The target was the thiamine biosynthesis protein ThiS from Sedimenticola.

Target sequence: MNIFVNDEETRIEPGQTLASLLADLTGGRPVAVAVNDTVIRQDEWPDYRLQEQDRVLVIAPVQGG

Starting nanobody (VHH), numbered sequentially along the chain: QVQLVESGGGLVQAGGSLRLSCGASGTTLSNYYVGWYRQASGKQRELVASIDIGGITKYADSVKGRFTISRDNAKNTVYLQMNSLKPEDTAVYYCKAATDYDGIFNLYWGQGTQVTVSS

All structures and outcomes here were predicted by computation, and none was measured in an experiment.

## Design 1: Y33->Q

When Y33->Q was introduced into the binder's CDR1, binding was predicted to weaken. The tyrosine had rested against L57 and I59, two hydrophobic strand residues of the target, and the variant could not be placed reliably. Glutamine probably lacked the broad, flat surface needed to cover this pair.

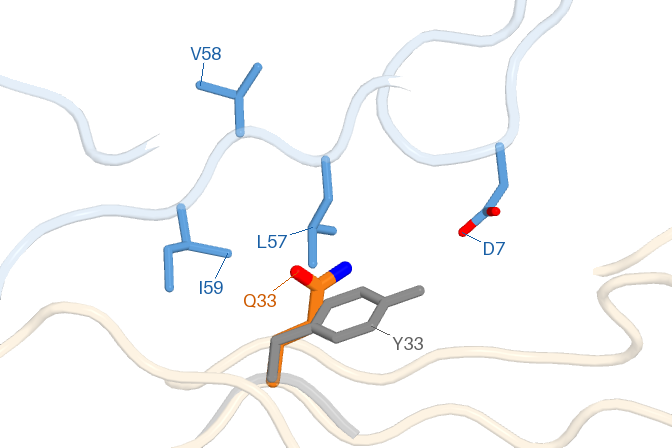
Y33->Q laid onto the parent's pose, with the old side chain in gray, the new one in orange and target residues D7, L57, V58 and I59 in blue. Throughout, dashed lines are the polar contacts of just the one model drawn; the description keeps to bonds found in a majority of the models.

## Design 2: F105->W

In the presence of F105->W, in CDR3, predicted binding appeared diminished. F105 had sat against a hydrophobic patch formed by target residues A32, V33, A34, V39 and I59. With tryptophan, no dependable binding mode emerged, suggesting that the patch suited a single ring better than a bulkier indole.

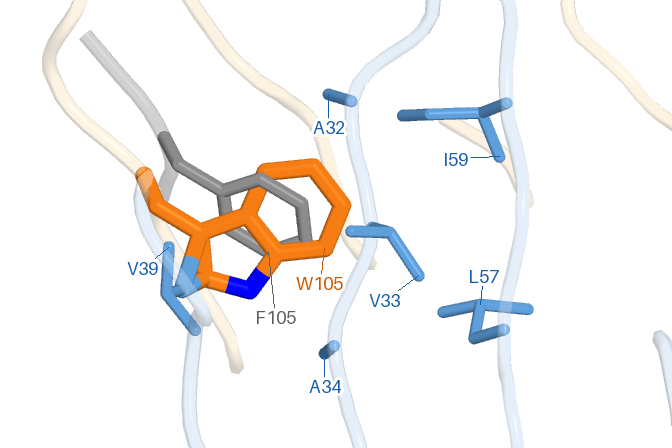
F105->W with target residues A32, V33, A34, V39, L57 and I59.

## Design 3: A98->P

Variant A98->P showed a loss in predicted affinity. This CDR3 alanine had only grazed the target's L57 and I59, yet the variant's placement was uncertain. Proline restricts the backbone and removes its amide hydrogen, so it may have distorted the loop.

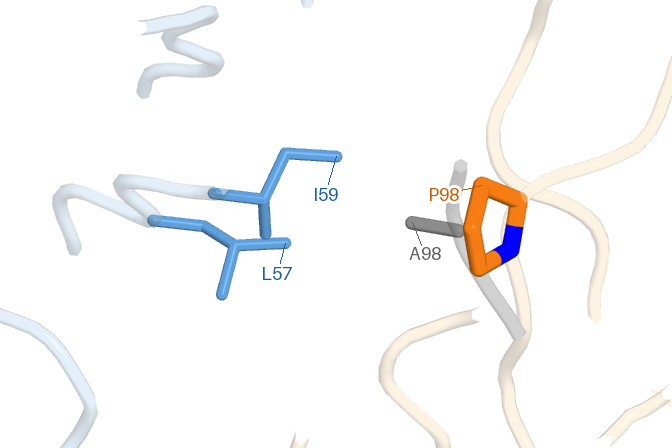
A98->P laid onto the parent's pose, with target residues L57 and I59.

## Design 4: Y33->W

The modelled interface for Y33->W was likely worse than that of the parent sequence, and no convincing complex replaced the one in which tyrosine met the target's L57 and I59. Tryptophan kept the aromatic character, so the ring's size or the tyrosine hydroxyl probably mattered too.

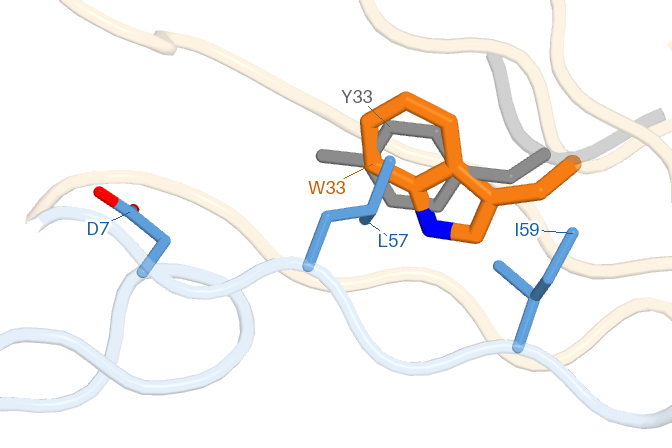
Y33->W with target residues D7, L57 and I59.

## Design 5: Y33->R

With Y33->R in the binder, binding was expected to weaken, and the orientation on the target was again unresolved. Although the target's acidic D7 lay nearby, a flexible, charged side chain was apparently a poor replacement for a ring lying on L57 and I59.

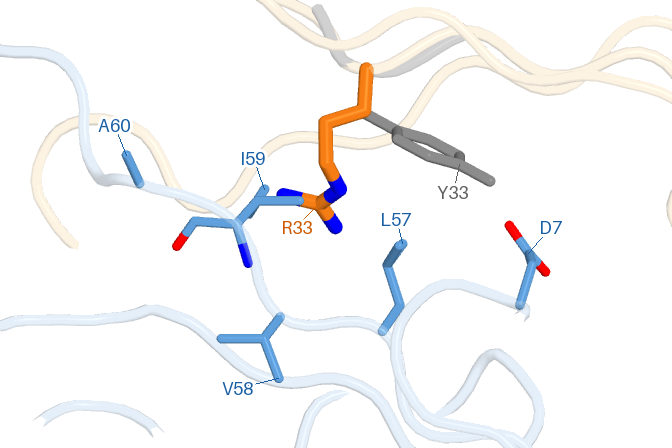
Y33->R laid onto the parent's pose, with target residues D7, L57, V58, I59 and A60.

## Design 6: D100->L

In the presence of D100->L, computed binding appeared reduced. D100, in CDR3, had leaned on the target's A32 and P61 while its backbone hydrogen-bonded to that of V62. The leucine variant had no reliable fit. Despite the nonpolar neighbors, this position may have needed a polar group beside the target's backbone.

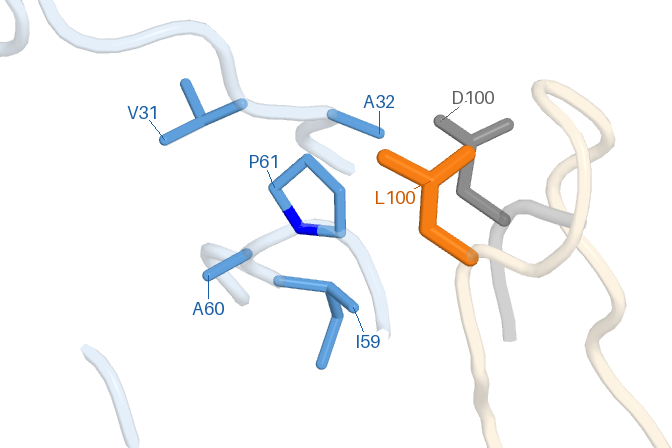
D100->L with target residues V31, A32, I59, A60 and P61.

## Design 7: K96->Y

Variant K96->Y was predicted to lose affinity. K96, at the base of CDR3, had formed a salt bridge with the target's D37. Tyrosine could not supply the positive charge, which plausibly explained why this variant found no well-defined position on the target.

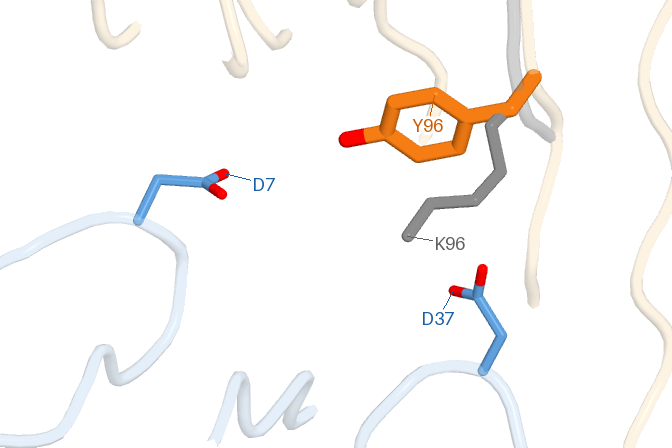
K96->Y laid onto the parent's pose, with target residues D7 and D37.

## Design 8: D100->T

For D100->T, the predicted interface was likely poorer than the parent's. The aspartate's contacts with target residues A32, P61 and V62 gave way to an uncertain arrangement. Threonine is polar, but it branches next to the backbone and has a shorter reach, so shape probably counted as well.

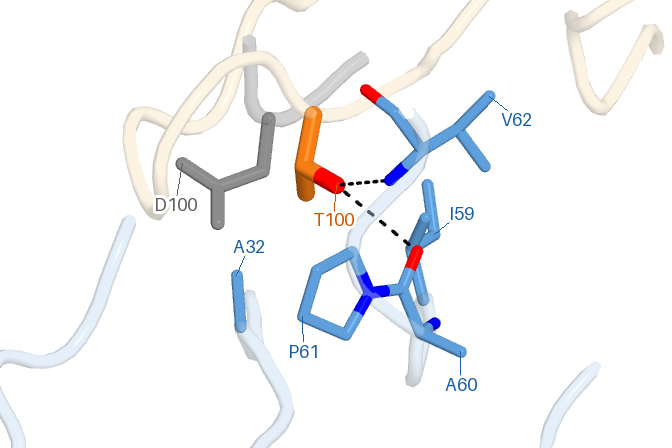
D100->T with target residues A32, I59, A60, P61 and V62.

## Design 9: I53->L

When I53->L was introduced into CDR2, predicted binding stayed about the same. Isoleucine had brushed the target's V62, and leucine brushed both A60 and V62, while the binder's Y33 lost contact with target I59. This marginal position seemed to accept either isomer, and the starting sequence remained the parent.

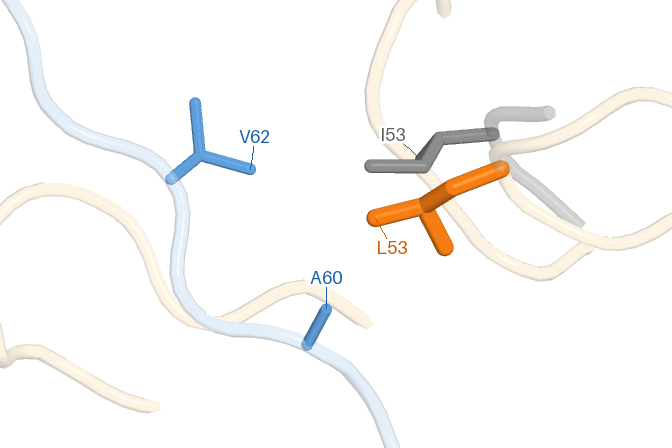
I53->L with target residues A60 and V62.

## Design 10: D100->N

In the presence of D100->N, predicted binding appeared enhanced. Asparagine retained the contacts with target residues A32 and P61 and the backbone hydrogen bond to V62. It also packed against I59 and A60 and made a hydrogen bond to the I59 backbone. Asparagine has nearly the shape of aspartate, but its neutral amide can donate a hydrogen to a backbone carbonyl. That pairing of shape and chemistry, which neither leucine nor threonine offered, probably explained the gain.

Elsewhere, the binder's Y33 and K58 came to rest on target D7, and its S50 hydrogen-bonded to the same residue. Y33 lost contact with target I59, and the binder's D102 lost a hydrogen bond to the backbone of target G64. This design became the parent sequence.

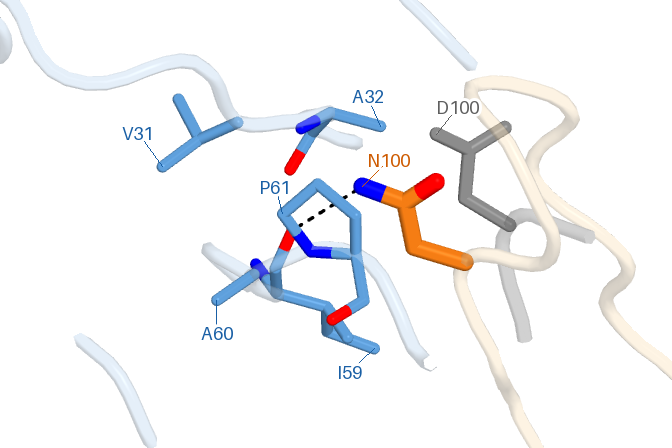
D100->N with target residues V31, A32, I59, A60 and P61.

## Design 11: S50->R

Variant S50->R showed a gain in predicted affinity. The CDR2 serine had made a hydrogen bond to the target's D7. Arginine instead lay along D7, hydrogen-bonded to the backbone of N6 and formed a salt bridge with E8. Its length and positive charge seemed well matched to this acidic stretch.

The binder's Y33 traded its packing on D7 for packing on N6 and a hydrogen bond to that residue's backbone, and framework Y37 gained a hydrogen bond to D7. S50->R joined D100->N in the parent sequence.

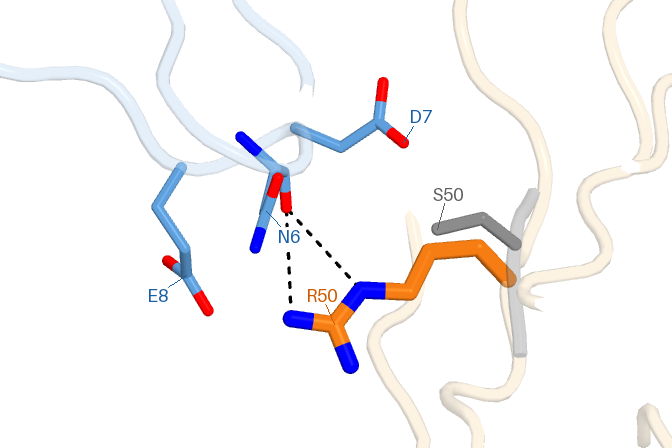
S50->R with target residues N6, D7 and E8.

## Design 12: I104->V

The modelled interface for I104->V was likely on a par with the parent's. Neither residue at this CDR3 position made lasting contact with the target, so removing one carbon probably mattered little. The substitution was not kept.

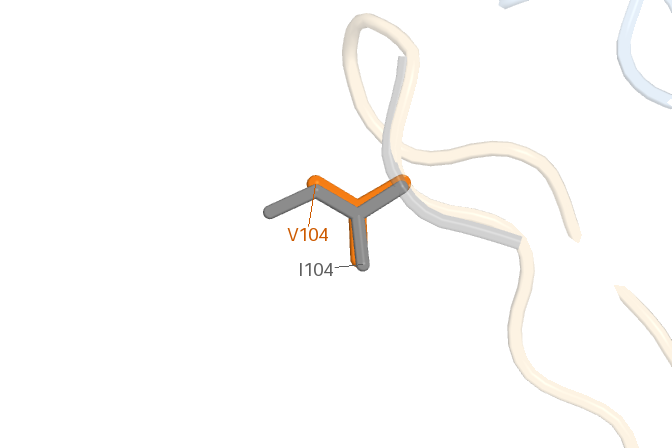
I104->V, with no target residue close enough to be drawn.

## Design 13: Y33->L

When Y33->L was introduced, binding was predicted to weaken sharply, and the variant could not be positioned with confidence. In this parent, Y33 packed against target residues N6, L57 and I59 and hydrogen-bonded to D7 and the N6 backbone. Leucine offered hydrophobic surface but no side-chain hydrogen bonds. Taken with glutamine, tryptophan and arginine, it suggested that the site needed both tyrosine's ring and its precisely placed hydroxyl.

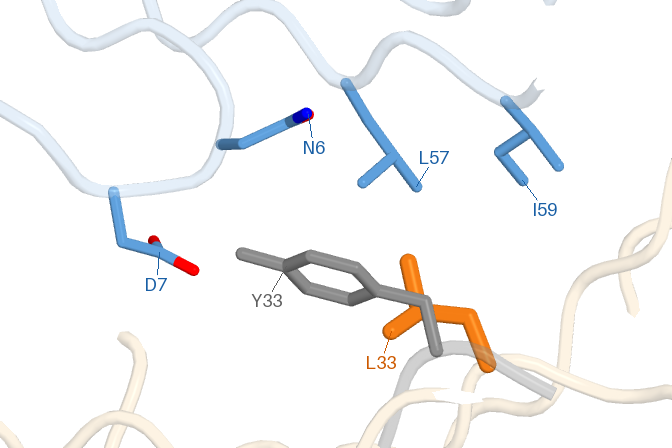
Y33->L with target residues N6, D7, L57 and I59.

## Design 14: Y101->W

In the presence of Y101->W, in CDR3, computed binding appeared greatly diminished. The tyrosine had lain against G64 in the target's C-terminal tail, and the variant gave no trustworthy complex. That modest contact did not explain so large a loss, though the bigger ring may have crowded the tail or its own loop.

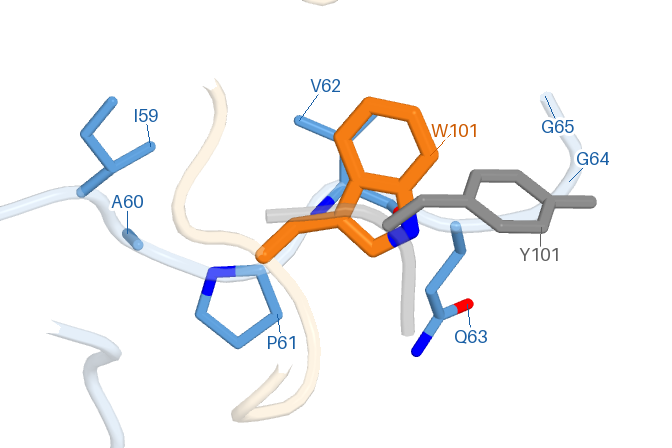
Y101->W laid onto the parent's pose, with target residues I59 through G65.

## Design 15: I53->F

Variant I53->F showed a large loss in predicted affinity. In this parent, isoleucine packed against the target's V62, whereas phenylalanine kept no stable contact. Since leucine had been tolerated in the starting sequence, the position seemed to suit a medium-sized aliphatic side chain better than a rigid ring.

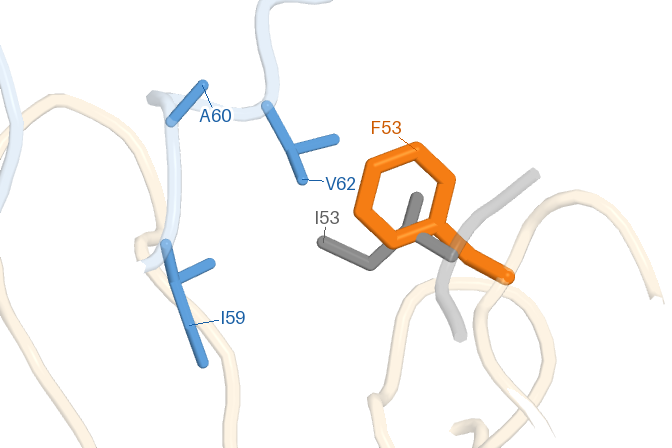
I53->F with target residues I59, A60 and V62.

## Design 16: D52->A

For D52->A, the predicted interface was likely better than the parent's. Neither side chain at this CDR2 position engaged the target steadily, and the binder's D102 lost its backbone hydrogen bond to target V62, so the contacts did not account for the gain. Removing a negative charge may have eased repulsion from the acidic target or let the loop settle differently. The substitution was carried into the parent sequence.

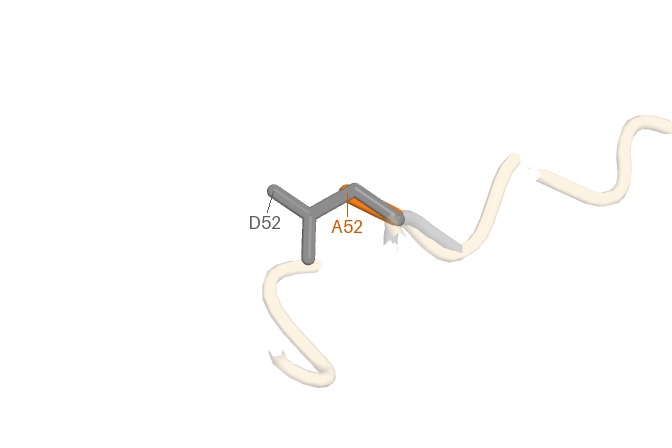
D52->A, with no target residue close enough to be drawn.

## Design 17: I56->S

With I56->S in CDR2, binding was expected to weaken. Neither isoleucine nor serine touched the target consistently, leaving no direct explanation, although isoleucine may have helped support the loop. The parent sequence was retained.

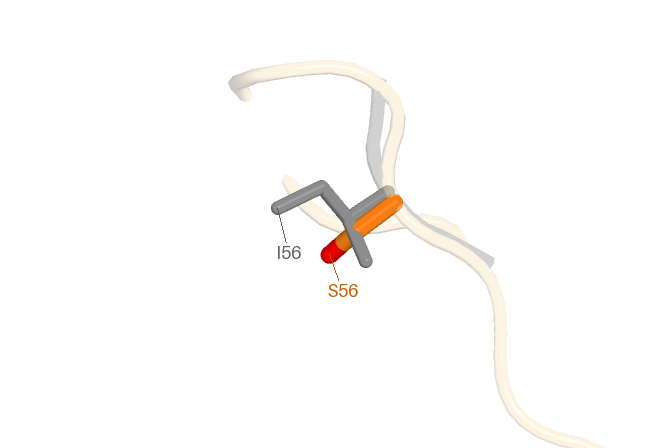
I56->S, with no target residue close enough to be drawn.

## The final design

The best design combined D100->N, S50->R and D52->A. It was predicted to bind far better than the starting nanobody, with moderate confidence in the modelled interface.

Final sequence: QVQLVESGGGLVQAGGSLRLSCGASGTTLSNYYVGWYRQASGKQRELVARIAIGGITKYADSVKGRFTISRDNAKNTVYLQMNSLKPEDTAVYYCKAATNYDGIFNLYWGQGTQVTVSS

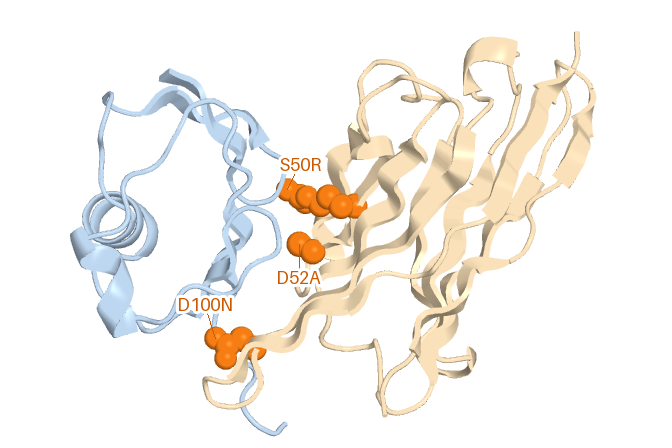
The final complex, with the target in pale blue, the binder in pale orange and the side chains that differ from the start as orange spheres.

## What the predictions favored

On the target's hydrophobic strands, the predictions favored single aromatic rings. The binder's F105 covered A32, V33, A34, V39, L57 and I59, while its Y33 linked packing on L57 to hydrogen bonds with N6 and D7.

At the acidic sites, they favored positive charges backed by hydrogen-bond donors. The binder's R50 and K58 paired with target E8, and its framework residues Y37 and L47 met D7. Its K96 paired with target D37, flanked by L107 and W109.

Along the target's segment from I59 to V62, they favored asparagine at binder position 100, a compact neutral amide able to hydrogen-bond to the backbone. The binder's N31 and Y101 added packing on V62. Away from the main contacts, alanine was preferred to aspartate at binder position 52 and isoleucine to serine at 56, for uncertain reasons.

The predictions argued against replacing the binder's Y33, losing the charge of K96, or placing proline at 98 or leucine or threonine at 100. They also discouraged extra aromatic bulk: tryptophan at 33, 101 or 105 and phenylalanine at 53 all lowered predicted affinity.